User: The target is a carrier domain-containing protein from Brevibacillus.

Target sequence: MGTTNSADYGLVIKNDLAEIIKSHYGQEVDPASISNDLDIIKQYNLDSIVIMELLVTIEKRFDIQIEDDELSSELVRTIHTVVTYIQSKKR

Starting nanobody, numbered sequentially along the chain: QVQLQESGGGLVQPGGSLRLSCAASGSISSIDLVGWYRQAPGKQREPVAISVRELVTVYAEPVKGRFTISRDNAQNKVYLQMNSLKPEDTAVYYCWLKDMSTMEDSWGQGTQVTVSS

Reply: All structures and effects on binding described here are computed, not measured.

User: What happens with I31S in CDR1 and V52L in CDR2? Binder I31 has no stable contact, and V52 only grazes target M52 and V56.

Reply: The pair is predicted to be helpful and becomes the baseline. S31 stays out of contact, while L52 rests against target V56. Leucine's extra reach toward this hydrophobic helix surface may explain the gain, though the substitutions are not separated.

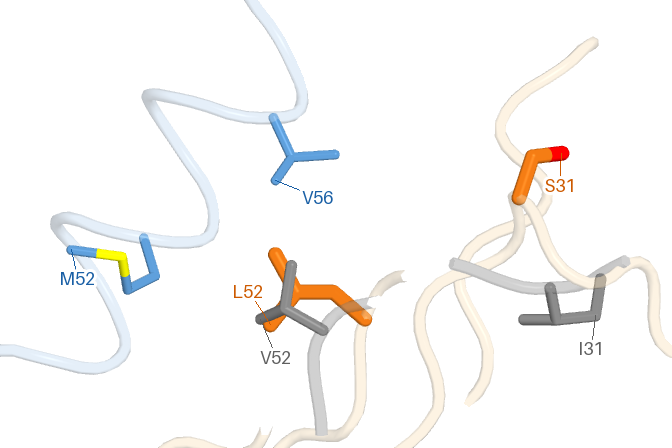
V52L, made with I31S, near target M52 and V56, with old side chains gray, new ones orange and target residues blue. Only one of the repeated predictions is pictured each time, with dashes for its possible hydrogen bonds; the text counts only contacts that most of the models share.

User: Next come V56Y and V58Q in CDR2, with W96R in CDR3. Binder V56 skims target D68, V58 lies against target S48, I49 and M52, and W96 against target E53.

Reply: The combination is predicted to be harmless but no better, so the baseline stays. Y56 hydrogen-bonds to target D68 and meets L71, and R96 forms a salt bridge with target E53. Q58 keeps only target M52, so gains and losses may cancel.

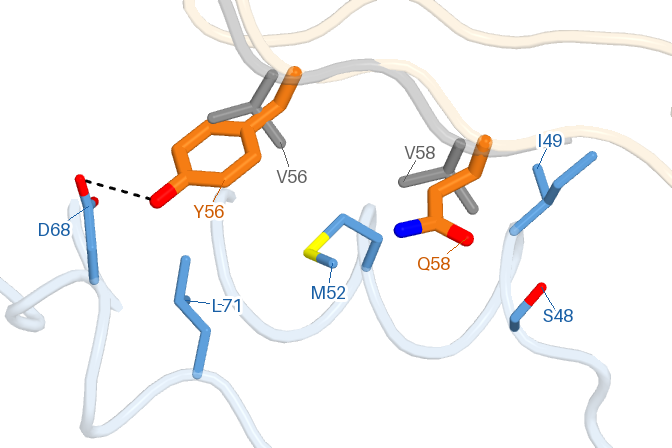
V58Q and V56Y with target S48, I49, M52, D68 and L71.

User: What about L52V, V58Y and, in CDR3, K98R? Binder L52 contacts target V56, V58 covers target S48, I49 and M52, and K98 pairs with target E53.

Reply: This variant is predicted to be harmful. R98 preserves the salt bridge, but V52 hardly reaches the target and Y58 retains only target M52. Poorer CDR2 packing is a plausible cause.

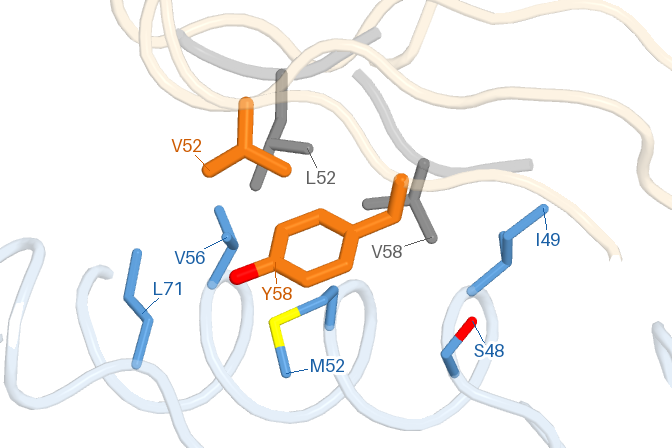
V58Y and L52V with target S48, I49, M52, V56 and L71.

User: And L52F alone, replacing the leucine that sits against target V56?

Reply: Phenylalanine is predicted to be harmful here. It reaches both target M52 and V56, but in CDR3, binder M100 loses target K60 and M103 loses target T57. The bulky ring may disturb how the neighbouring loop sits.

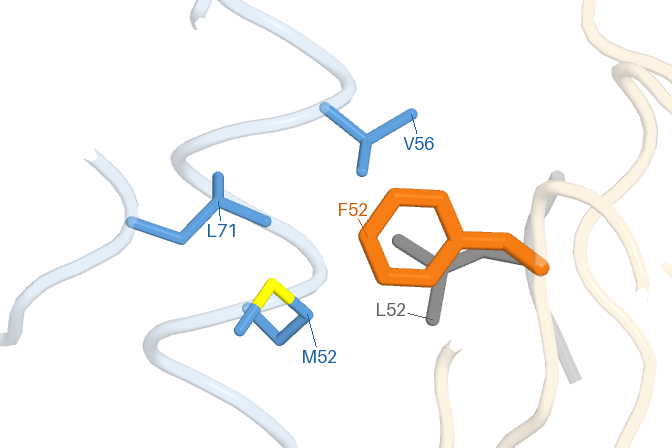
L52F beside target M52, V56 and L71.

User: How do V58D and S101D fare? Binder V58 touches target S48, I49 and M52, while S101, in CDR3, just brushes target K60.

Reply: They are predicted to be neutral, and the baseline is unchanged. D58 hydrogen-bonds to target S48, and D101 forms a salt bridge with target K60. However, the pose shifts and binder framework Y37 loses its hydrogen bond to target H24, perhaps offsetting those gains.

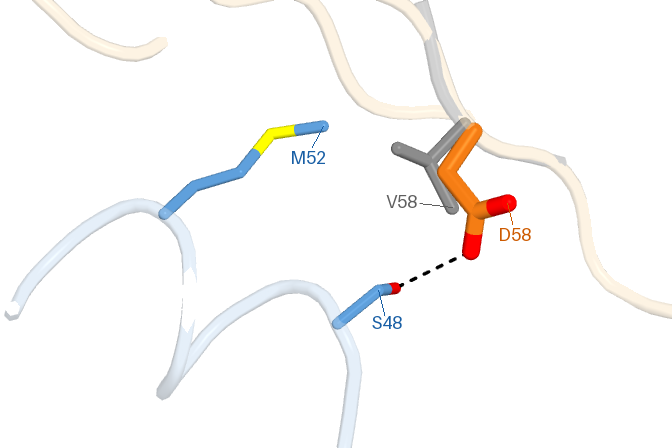
V58D near target S48 and M52, with the old binder laid onto the new pose.

User: Suppose V58D and S101D are joined by D105T. Binder D105, in CDR3, hydrogen-bonds to target S23 and lies near target E53.

Reply: Together they are predicted to be helpful, and all three enter the baseline. D58 and D101 again engage target S48 and K60, T105 only grazes target S23, and binder K98 gains a hydrogen bond to target T57. Since D105T alone distinguishes this variant from the previous one, removing a negative charge near target E53 probably helps in this setting.

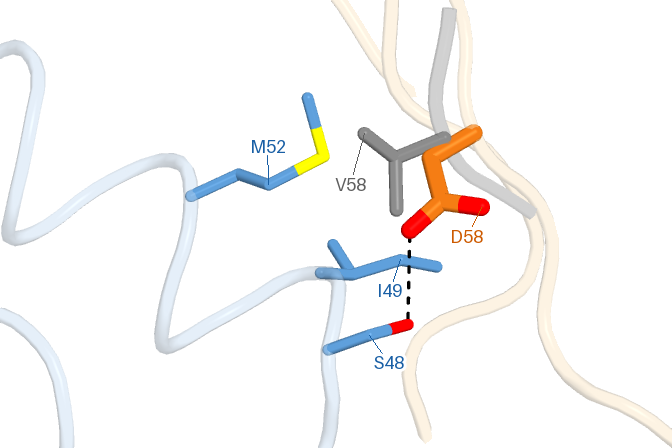
V58D with target S48, I49 and M52.

User: What of V56T with K98D? Binder V56 has no stable contact, while K98 pairs with target E53 and hydrogen-bonds to target T57.

Reply: The pair is predicted to be harmful. T56 makes no lasting contact either, and D98 gives up the lysine's interactions while placing a negative charge beside target E53. Trading attraction for repulsion is the likely problem.

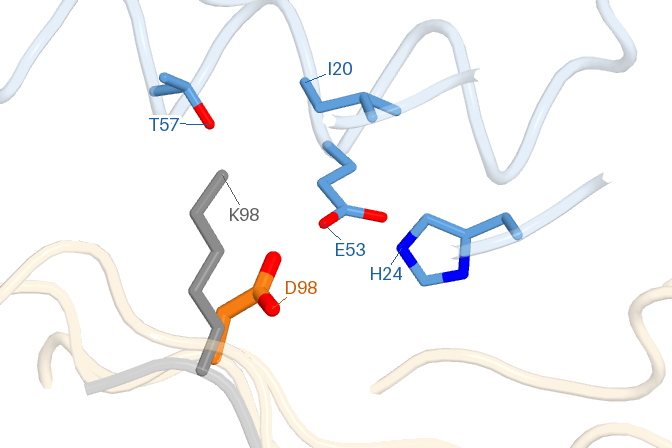
K98D among target I20, H24, E53 and T57.

User: Consider L33R in CDR1 and M103I in CDR3. Binder L33 lies against target E53 and V56, and M103 against target T57 and K60.

Reply: These are predicted to be very harmful. The variant has no reliable modelled pose, so its contacts cannot be read. A long, charged arginine may fit badly in the leucine's space, but this variant cannot assign blame.

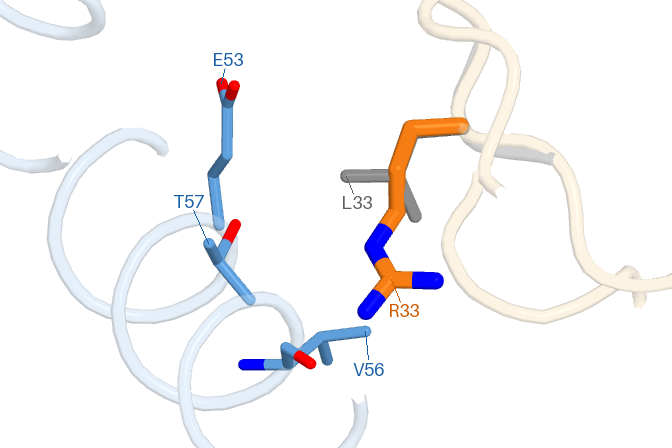
L33R near target E53, V56 and T57, with the variant laid onto the earlier design's pose.

User: What does L33Y do by itself, at that same contact with target E53 and V56?

Reply: It is predicted to be harmful. Y33 keeps target V56 but loses E53, and a new hydrogen bond from binder W107 to target S23 does not compensate. Leucine's size and shape seem to suit this helix face better than a ring.

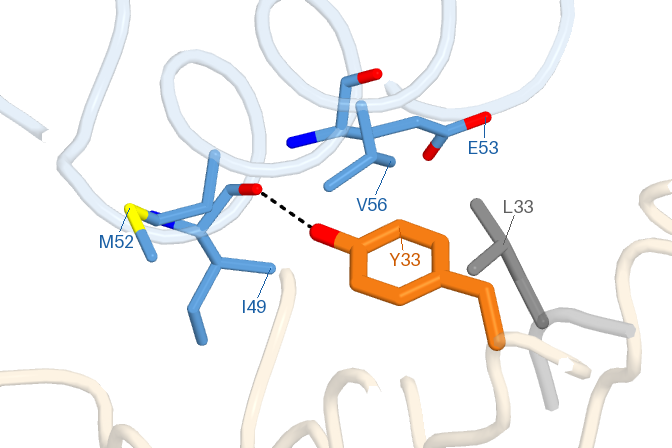
L33Y beside target I49, M52, E53 and V56.

User: And D58E with M103I? Binder D58 hydrogen-bonds to target S48, and M103 rests on target T57 and K60.

Reply: This pair is predicted to be harmless, without displacing the baseline. E58 keeps the hydrogen bond and adds contact with target I49, while I103 touches target R61 instead. Isoleucine being tolerated here points toward L33R as the main trouble in its earlier pairing.

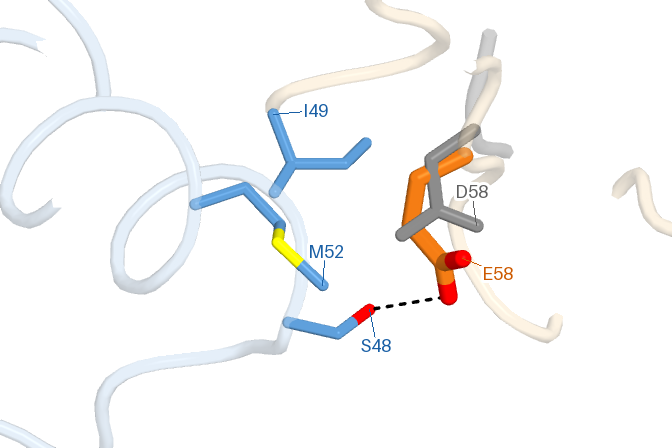
D58E with target S48, I49 and M52.

User: What if L52V and T105D restore those starting residues? Binder L52 contacts target V56, and T105 skims target S23.

Reply: The reversions are predicted to be neutral, so the baseline holds. V52 now contacts both target M52 and V56. D105 regains the hydrogen bond to target S23, along with its unfavorable closeness to target E53. The earlier apparent advantages of leucine and threonine may therefore depend on context, and the contacts do not fully explain why.

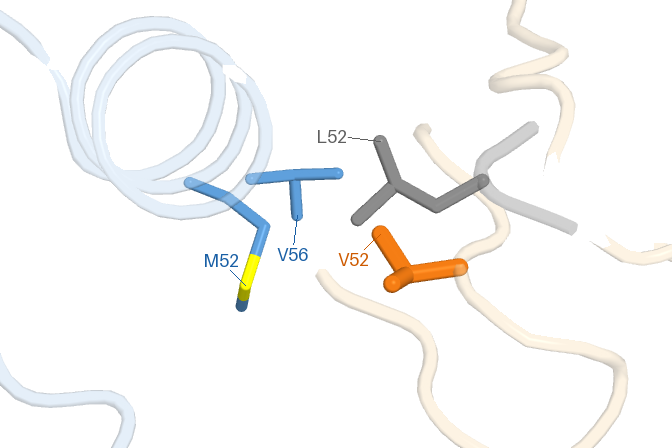
L52V near target M52 and V56.

User: How about D101E, where the binder's aspartate pairs with target K60?

Reply: The substitution is predicted to be harmless, though no gain, and is not kept. E101 forms the same salt bridge, probably because the flexible lysine accommodates either length of acid.

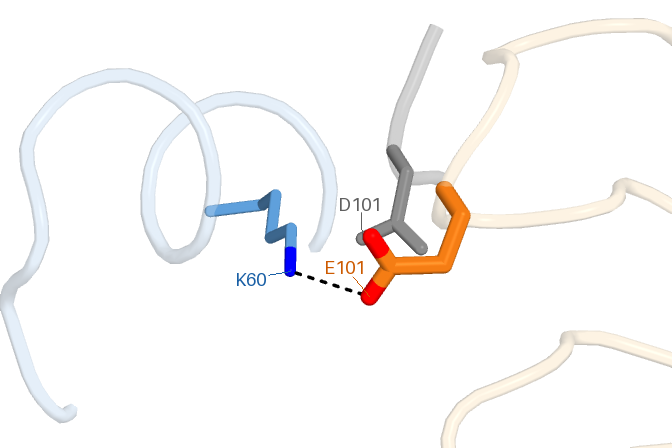
D101E with target K60.

User: Then I50V in CDR2, with K98S? Binder I50 sits against target I49, and K98 engages target E53 and T57.

Reply: This variant is predicted to be strongly harmful. V50 still touches target I49, and S98 hydrogen-bonds to target E53, but the salt bridge and the bond to target T57 disappear. Losing the positive charge is the likeliest cause, although the smaller valine may contribute.

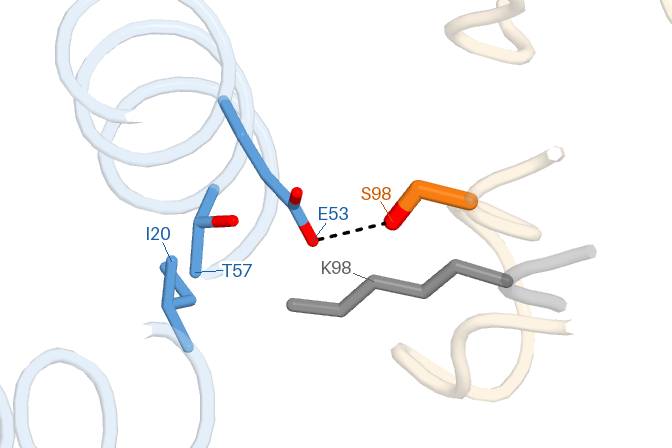
K98S with target I20, E53 and T57.

User: What about I50L, Y59I and M103T? In CDR2, binder I50 meets target I49 and Y59 grazes target S48 and I49, while M103 lies along target T57 and K60.

Reply: The trio is predicted to be harmful. L50 retains target I49, but neither I59 nor T103 holds a stable contact. The shorter side chains may leave the target's surface uncovered, with individual shares unknown.

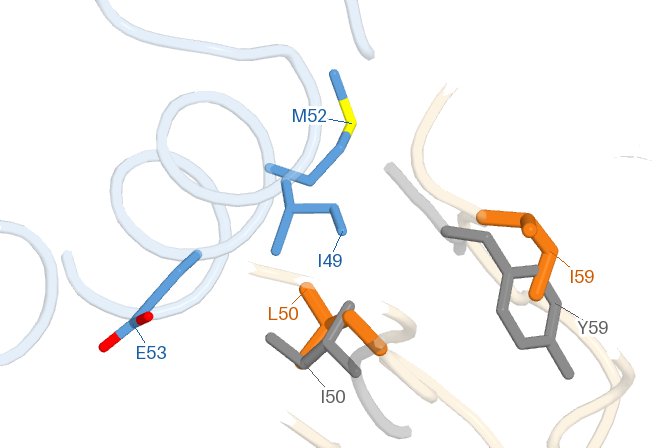
I50L and Y59I near target I49, M52 and E53.

User: Take L33A, R53T and W96K. Binder L33 touches target E53 and V56, R53 in CDR2 pairs with target E59, and W96 lies against target H24 and E53.

Reply: They too are predicted to be harmful. A33 and T53 lose their hold on the target, while K96 forms a salt bridge with target E53 but abandons H24. The new charge pair apparently cannot repay the lost packing and the lost bridge to target E59.

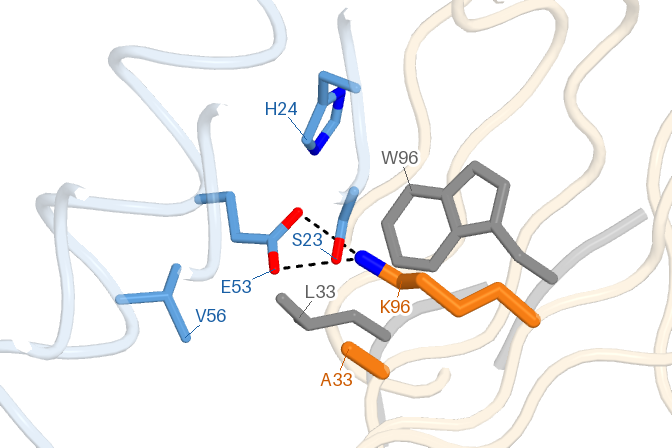
W96K and L33A with target S23, H24, E53 and V56.

User: And L52S, K98R and M103D? Binder L52 contacts target V56, K98 engages target E53 and T57, and M103 touches target T57 and K60.

Reply: The set is predicted to be harmful. S52 scarcely meets the target, and R98 keeps the lysine's partners but approaches positively charged target R61. D103 forms salt bridges with target K60 and R61, while binder D101 loses its own. The acids may compete, and serine probably covers the hydrophobic patch poorly.

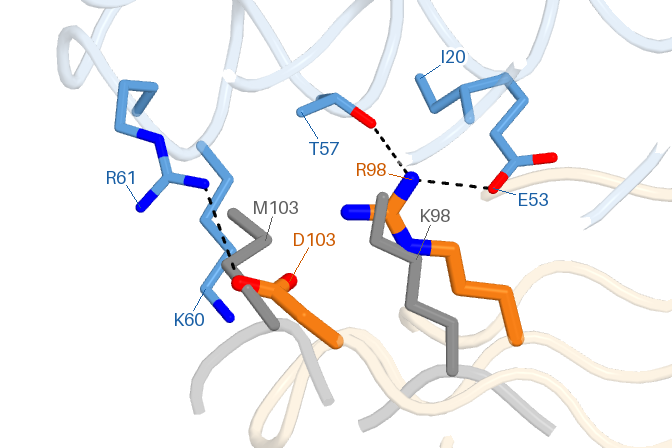
K98R and M103D among target I20, E53, T57, K60 and R61.

User: What does T105R do, given that binder T105 only brushes target S23?

Reply: It is predicted to be very helpful and becomes the baseline. R105 forms salt bridges with target E19 and E53 and hydrogen-bonds to target S23. The framework also engages further, with binder Q44 and R45 meeting target Y25, and P47 meeting target H24. Arginine's length and charge likely let it link acids that threonine cannot reach and aspartate would repel.

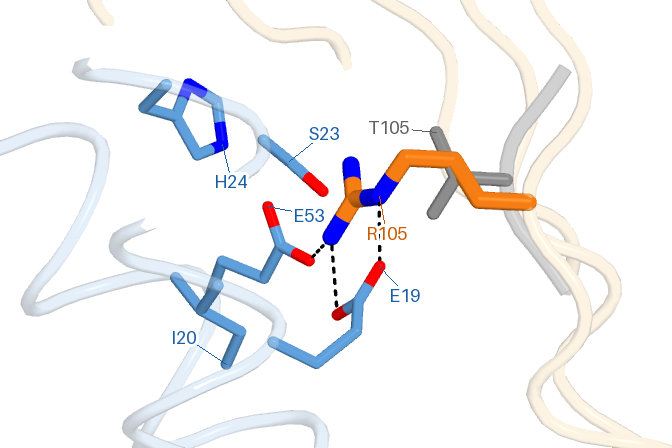
T105R with target E19, I20, S23, H24 and E53.

User: Which design is best overall?

Reply: The one carrying I31S, V52L, V58D, S101D and D105R relative to the start. It is predicted to bind far better than the starting nanobody, with a confidently modelled interface.

Final sequence: QVQLQESGGGLVQPGGSLRLSCAASGSISSSDLVGWYRQAPGKQREPVAISLRELVTDYAEPVKGRFTISRDNAQNKVYLQMNSLKPEDTAVYYCWLKDMDTMERSWGQGTQVTVSS

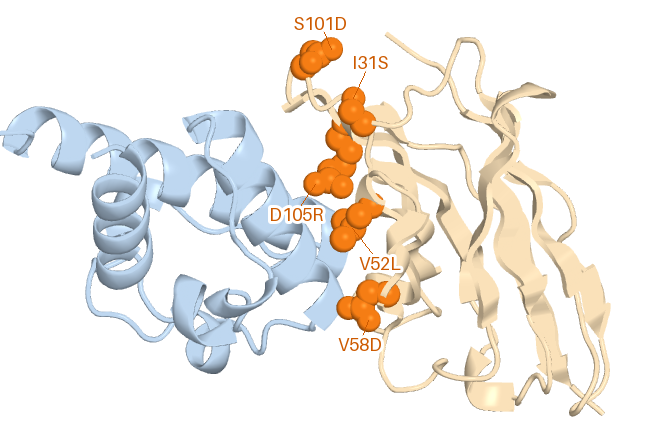
The whole final complex, with the target pale blue, the binder pale orange and side chains that differ from the start as orange spheres.

User: What does this target want from a binder?

Reply: The predictions favor positive charge from CDR3 around target E53. The clearest evidence is for binder R105, which also reaches target E19. Binder K98 looks important too, since every variant replacing it fares worse, though always alongside other substitutions.

They also favor medium-sized aliphatic residues against the helix carrying target I49, M52 and V56: leucine at binder position 33, isoleucine at 50, and leucine or, in some settings, valine at 52. Binder M100 and M103 extend that packing toward target K60, while W96 and the framework cover target H24 and Y25.

Around this core, aspartate or glutamate suits binder position 58, facing target S48, and position 101, facing target K60, while binder R53 pairs with target E59.

The predictions disfavor aromatic rings at binder positions 33 and 52 and, less certainly, arginine at 33, loss of the positive charge at 98, and short polar residues at 52 or 103. Extra salt bridges do not appear to pay when they come at the cost of existing packing.